Nanobody recognition of the ADP-ribose pyrophosphatase YjhB

The target was YjhB, a NUDIX-family ADP-ribose pyrophosphatase from Actinoplanes. Its site comprised a glutamate-rich helix, neighbouring loops and several strands. All structures and outcomes described here were computed, and none was measured in the laboratory.

Target sequence: MTLGDFWTHLPTKLVGAGALLTDDAGRFLVVEPTYKDNWEIPGGVVEAGESPRTGVQRELLEELGLVVPVTDLLVIDWSPPRPDQPGRPDGLMLVFDAGVLPAEQAERITLPADELKSHRWCTGAEAATLLSPPLARRMTAAQRARAAGHPLYLEGGL

Starting nanobody: EVQLLESGGGEVQPGGSLRLSCAASGFTFYKAPLSWYRQAPGKQREWVSTISSSGSALYAESVKGRFTISRDNAKNTLYLQMSSLRAEDTAVYYCAKKPGGPFSFFQRPPYYWGQGTLVTVKP

This is the structural model for those sequences.
């Protein structure tokens, strides 16, 4: 076995990265995909050779059409394998602080219409009716982490 | 149907330049974000750069300052201007239109890829 073969045979996890992006009222941005019922936060899969910070900034550019810098890591959430989704690997879902989006930039949000059909600024209570339960818990933790000034580690949003 | 066709690859000396093109059809080009990816022999396909519909761009750390993504909406063409090329830039380069966001892996939209164009930076 070569050293290259060693690395390619190690177990892997998916890494997802998303953003806590808020307005000046403290609501955070959720997006409505065209291809499933649950809403999401802006973000996506971190690509090979890409840091999670870069990945979330790239996803914000792709999904919102804006260059939005991110700062602190707020949440690391281990997402376990799901029995109802055979073949889906477990993952680490990261949430970064994207700060407050000024209203003039919010007016420039441009969604890729074949992938996202709408966006909404939600309170935590509003988001809980739209997001999957683990994602809703993750976003509650992200708001707590921002307020506390240190990241939180979760498993399944708990 | 989405079609992406890359061109402009070739052999180049270290420090040289190339411009890649991607002719696109089958979707509303000016409304879509678009990306370049690359795959070196024996490696996973990696992200290089993304340009939004409005022309804002981001770059992978390994190519910042050397590569410039641009688009011509009148010609439905995506470009990658590559300069200061290095041996590690040798790869097949792909134009891509991919879905955003975290997904349920059962019903996400497909990624769309071109056939790729080979860039070889000679040792």
């Amino acid at each position: 076995m070569t050293l290259g073969d060693f690395w390619t045979h190690l177990p892997t996890k998916l890494v997802g990265a998303g953003a806590l992006l808020t307005d000046d009222a403290g609501r955070f941005l959720v997006v409505e995909p065209t291809y499933k019922d649950n809403w999401e936060i802006p973000g996506g899969v971190v690509e090979a050779g890409e840091s999670p910070r870069t990945g979330v900034q790239r996803e914000l550019l792709e999904e919102l059409g804006l260059v939005v810098p991110v700062t602190d890591l707020l949440v690391i959430d281990w997402s376990p394998p799901r029995p109802d989704q055979p073949g889906r690997p477990d993952g680490l879902m990261l949430v970064f602080d994207a700060g407050v989006l000024p209203a003039e930039q919010a007016e420039r949000i441009t969604l890729p219409a074949d992938e996202l059909k709408s966006h909404r600024w939600c309170t935590g209570a509003e988001a809980a009716t739209l997001l999957s339960p683990p994602l809703a818990r993750r976003m509650t933790a992200a708001q707590r982490a921002r307020a506390a000034g240190h990241p939180l580690y979760l498993e399944g949003g708990l | 149907e989405v079609q992406l066709l890359e061109s402009g690859g070739g052999e180049v000396q270290p420090g040289g330049s190339l411009r890649l093109s991607c002719a696109a059809s089958g979707f509303t080009f000016y409304k879509a974000p678009l990306s370049w990816y690359r795959q070196a022999p024996g490696k996973q396909r990696e992200w290089v750069s993304t340009i939004s519909s409005s022309g804002s761009a981001l770059y992978a750390e390994s190519v910042k300052g050397r590569f410039t993504i641009s688009r011509d909406n009148a010609k439905n063409t995506l470009y990658l201007q590559m300069s200061s090329l290095r041996a590690e830039d040798t790869a097949v380069y792909y134009c891509a239109k991919k879905p955003g966001g975290p997904f349920s892996f059962f019903q996400r939209p497909p990624y769309y890829w071109g056939q790729g164009t080979l860039v070889t930076v000679k040792p």

Numbering was sequential along each chain, without an antibody scheme. Initially, the binder's CDR2 lay against the helix, while CDR3 reached from the acidic residues towards the strands.

The first design combined Ser56→Phe in CDR2 with Pro99→Ser in CDR3, and predicted binding was essentially unchanged. Phe56 rested on target Val67, which serine had only grazed, while Ser99 gave up most of proline's contact with target Glu115. Neither change was kept.

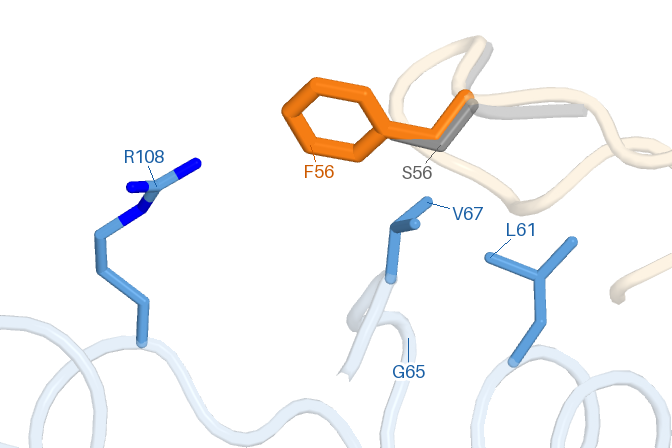
Ser56→Phe, with the old side chain gray, the new one orange, and target residues including Leu61, Gly65 and Val67 blue. The close-ups each come from a single predicted structure, whose polar contacts are dashed; the discussion ignores those that don't recur across predictions.

Lys98→His with Phe103→Tyr, both in CDR3, weakened predicted binding. Histidine exchanged lysine's salt bridges to target Glu59 and Glu62 for a hydrogen bond to Asp114. Tyr103 settled against target Ala17, Met93 and Leu94, whereas phenylalanine had lacked a stable partner. The lost charge pairing may have outweighed this packing.

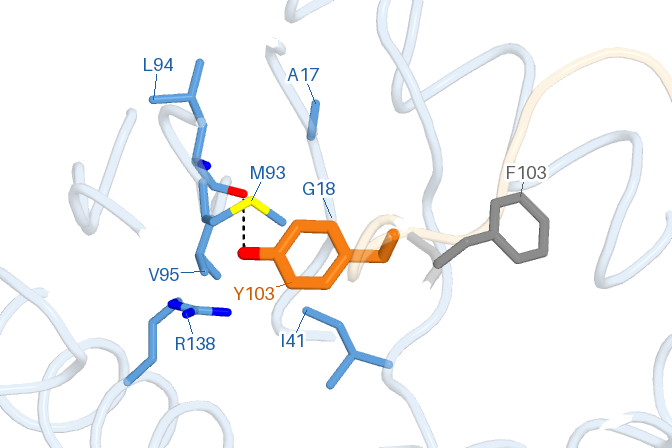
Phe103→Tyr near target Ala17, Met93 and Leu94, with the old binder superimposed.

Phe103→Pro with Phe105→Ile left predicted affinity similar and was not retained. Pro103 gained contact with target Gly16 and Gly44, while binder residue 105 moved from target Leu14 and Arg88 to Val45.

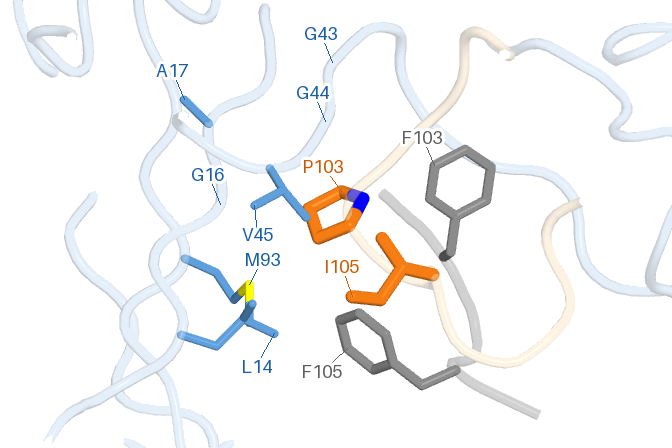
Phe103→Pro and Phe105→Ile near target Gly16, Gly44 and Val45, with the old binder superimposed.

Ser52→Trp and Leu58→Glu in CDR2 made predicted binding far weaker. Both original residues had touched target Leu61, and the variant could not be placed reliably. Crowding by tryptophan or a charge beside that leucine were possible causes.

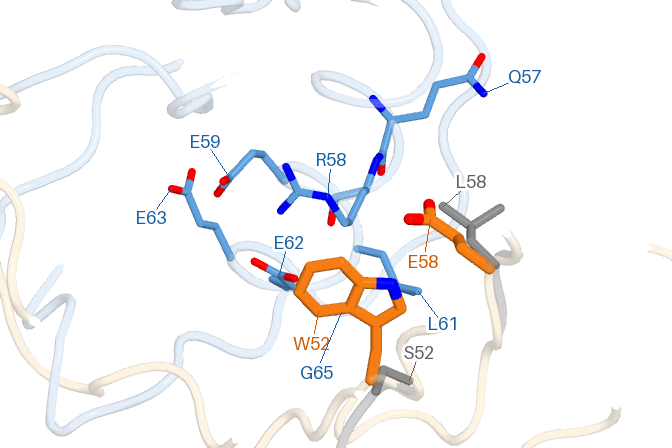
Ser52→Trp and Leu58→Glu laid onto the earlier pose, near target Gln57, Leu61 and Gly65.

Pro99→Asn increased predicted affinity, giving a new working design. Asn99 only brushed target Glu115, against which proline had packed, but binder Lys98 gained a salt bridge to target Glu63 and no longer lay near the positive Arg58. The binder's Gly101 backbone also hydrogen-bonded to target Tyr35. The benefit seemed indirect, although removing proline might not suffice, since the Ser99 design had shown no gain.

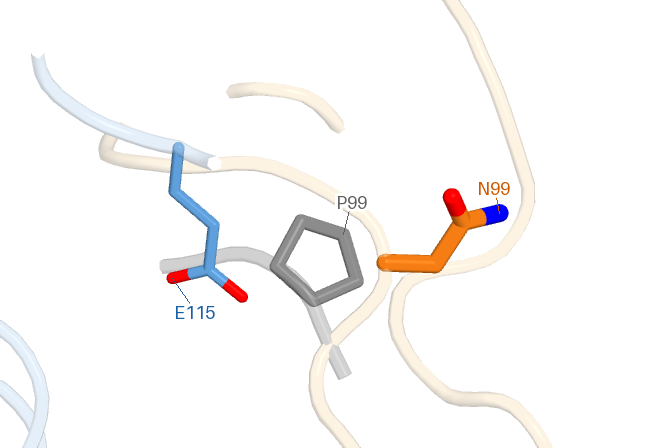
Pro99→Asn beside target Glu115.

With Lys98→Tyr and Gly101→Phe, predicted affinity decreased. The salt bridges to target Glu59, Glu62 and Glu63 disappeared, as did glycine's backbone bond to target Tyr35. Neither new ring made much contact in return.

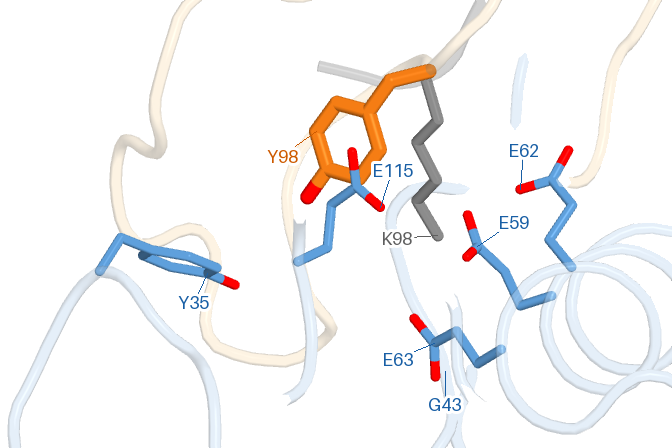
Lys98→Tyr among target Glu59, Glu62, Glu63 and Glu115.

Ala32→Tyr in CDR1, together with Lys98→Arg, strengthened predicted binding, and both entered the working design. Tyr32 lay against target Pro112 and Asp114, where alanine had made no lasting contact. Arg98 kept lysine's salt bridges and added target Glu115, despite approaching target Arg58. Its broad guanidinium group probably suited the clustered carboxylates, though the contributions of the two changes were not separated.

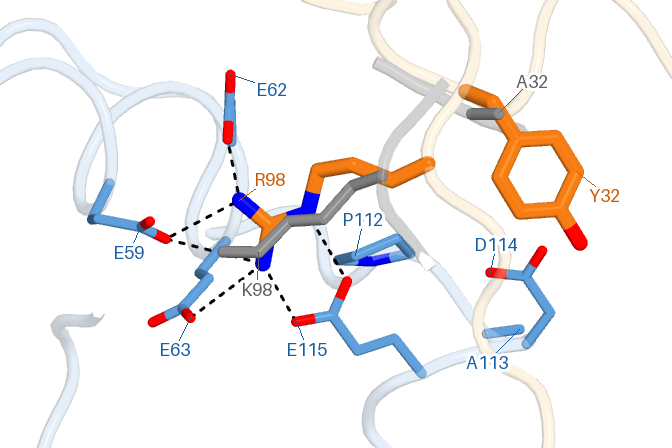
Lys98→Arg and Ala32→Tyr with target Glu59, Glu62, Glu63, Pro112, Asp114 and Glu115.

Arg98→Tyr sharply decreased predicted affinity. Tyrosine touched target Glu62 and Glu115 and hydrogen-bonded to Glu63, but could form no salt bridges. This single change suggested that the acidic cluster needed a positive charge more than a neutral donor.

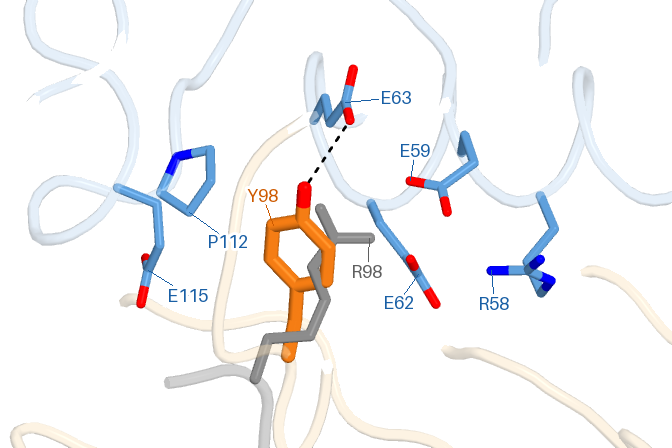
Arg98→Tyr among target Glu59, Glu62, Glu63 and Glu115.

Ser56→Asn with Phe105→Met gave stronger predicted binding, and both were carried forward. Asn56 turned a marginal contact into a hydrogen bond to the target's Gly65 backbone and packing against Val67. Phe105 had by then no stable partner, whereas Met105 lay on target Gly16, Ala17 and Met93, perhaps because a flexible chain fitted these nonpolar strands better. Binder Phe106 also gained target Ser79 and Met93. Either change could have supplied the benefit.

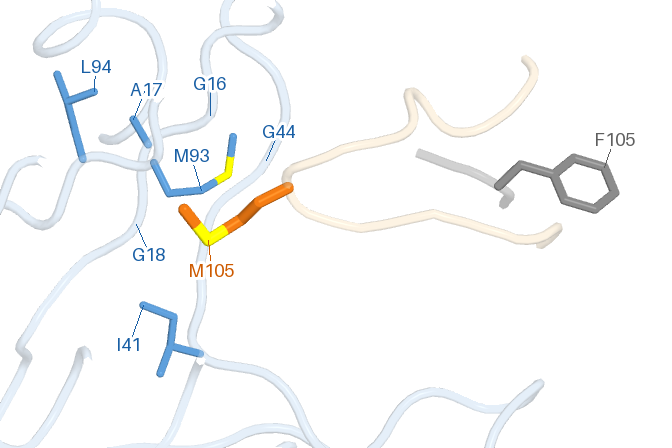
Phe105→Met near target Gly16, Ala17 and Met93, with the old binder superimposed.

After Arg98→His and Tyr111→Arg in CDR3, predicted binding was much weaker. Histidine, largely neutral, hydrogen-bonded to target Glu62 but lost arginine's salt bridges. Arg111, replacing a peripheral tyrosine, paired with target Glu47 but sat near the like-charged Arg58. The binder shifted, and its Thr50 lost hold of target Glu62.

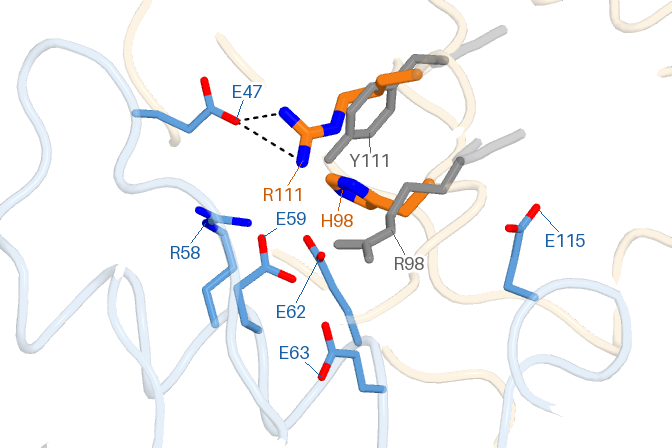
Arg98→His and Tyr111→Arg with target Glu47, Arg58 and Glu62.

Ser53→Tyr in CDR2 greatly decreased predicted affinity. The ring pressed against target Thr110, which serine had scarcely reached. The contacts did not explain so large a loss.

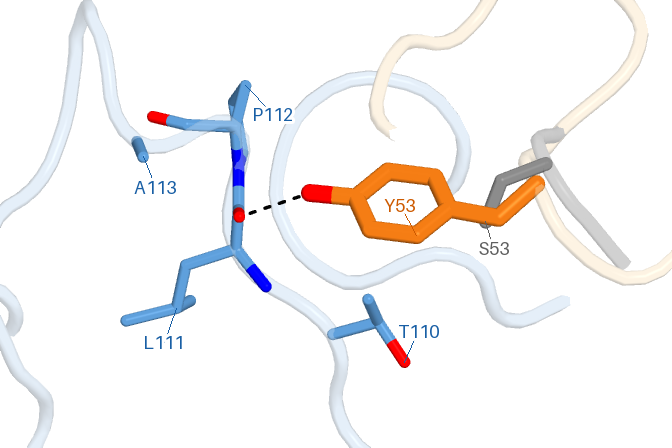
Ser53→Tyr beside target Thr110, Leu111 and Pro112.

Tyr32→Trp made predicted binding far weaker. Tryptophan met the same target residues, Pro112 and Asp114, and binder Tyr111 even gained a hydrogen bond to target Glu62. The larger ring may have fitted poorly, but the contacts offered no clear cause.

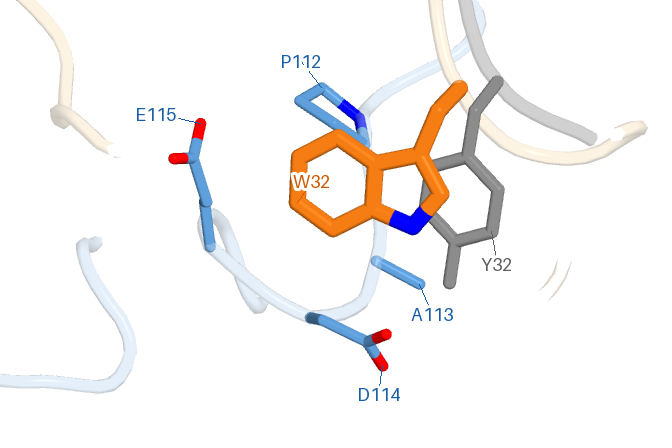
Tyr32→Trp beside target Pro112 and Asp114.

Leu58→Trp with Phe106→Leu produced a large decrease in predicted affinity. Leu58 had rested on target Gln57, Leu61 and Val67, and Phe106 on target Leu14, Ser79, Arg88 and Met93. No dependable arrangement emerged for the variant, so either patch might have been disrupted.

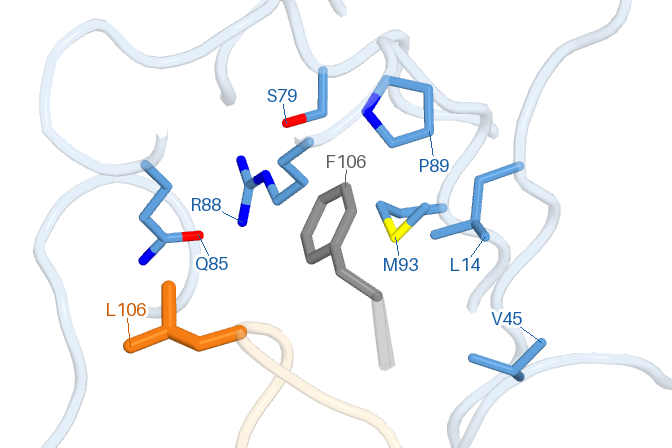
Phe106→Leu laid onto the earlier pose, near target Leu14, Ser79, Arg88 and Met93.

Pairing Phe103→Pro with Met105→Ile made little difference to predicted binding, and the working design stood. Pro103 still touched target Tyr35 but lacked the backbone hydrogen bond, and Ile105 left methionine's strand patch for target Gln85. Those earlier contacts therefore appeared dispensable.

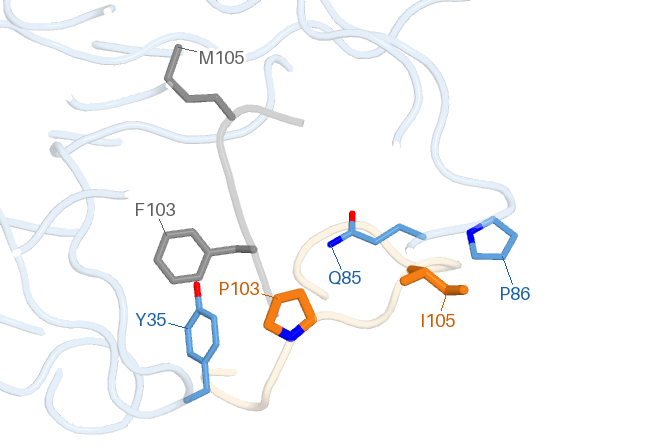
Met105→Ile and Phe103→Pro near target Tyr35 and Gln85, with the old binder superimposed.

Leu58→Tyr alone weakened predicted binding considerably. Tyrosine hydrogen-bonded to target Gln57 and reached Arg58 but lost Val67. The binder moved, and its Phe103 parted from target Tyr35. Leucine's compact nonpolar shape probably allowed a seating that the ring disturbed.

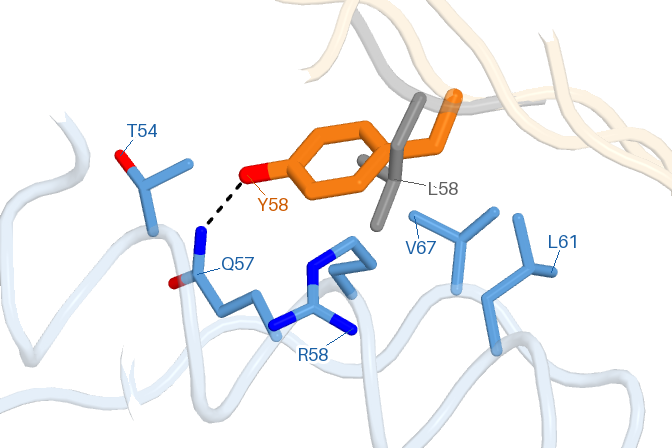
Leu58→Tyr with target Gln57, Arg58, Leu61 and Val67.

With Tyr32→Ile and Arg98→His, predicted affinity decreased steeply. Ile32 lost target Pro112 and hardly reached Asp114, while His98 touched target Glu62 without any salt bridge. The binder also changed position, plausibly because both attachments had loosened.

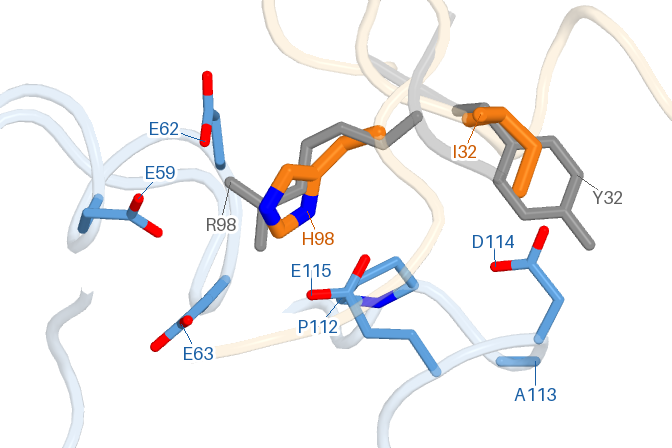
Arg98→His and Tyr32→Ile with target Glu62, Pro112 and Asp114.

Pro102→Gly in CDR3 left predicted binding about the same and was not adopted. Proline's contact with target Tyr35 gave way to glancing contacts around Gly43 and Gly44, suggesting a tolerant stretch of the binder's loop.

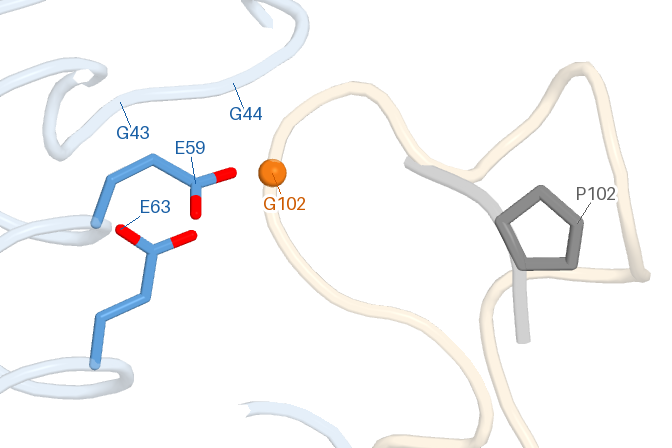
Pro102→Gly near target Gly43, Gly44, Glu59 and Glu63, with the old binder superimposed.

The best design overall carried Ala32→Tyr, Ser56→Asn, Lys98→Arg, Pro99→Asn and Phe105→Met. Its predicted binding was far stronger than that of the starting nanobody, and its interface was modelled with confidence.

Final sequence: EVQLLESGGGEVQPGGSLRLSCAASGFTFYKYPLSWYRQAPGKQREWVSTISSSGNALYAESVKGRFTISRDNAKNTLYLQMSSLRAEDTAVYYCAKRNGGPFSMFQRPPYYWGQGTLVTVKP

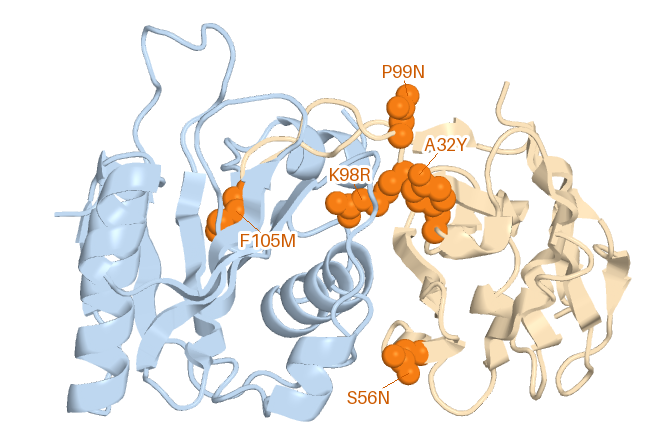
The final complex, with the target pale blue, the binder pale orange and side chains that differ from the start as orange spheres.

Most consistently, the predictions favoured a long, positive side chain at binder position 98, with arginine in the best design engaging target Glu59, Glu62, Glu63 and Glu115. They also favoured tyrosine at 32 against target Pro112 and Asp114, leucine at 58 against target Leu61 and Val67, and asparagine over proline at 99. Support for a hydrogen-bond donor at 56, methionine at 105 and phenylalanine at 106 came only from paired changes, and positions 102, 103 and 105 tolerated some substitution. The predictions argued against histidine or tyrosine at 98, tryptophan at 32, and large aromatic residues at 53, 58 and possibly 52, even where these added contacts.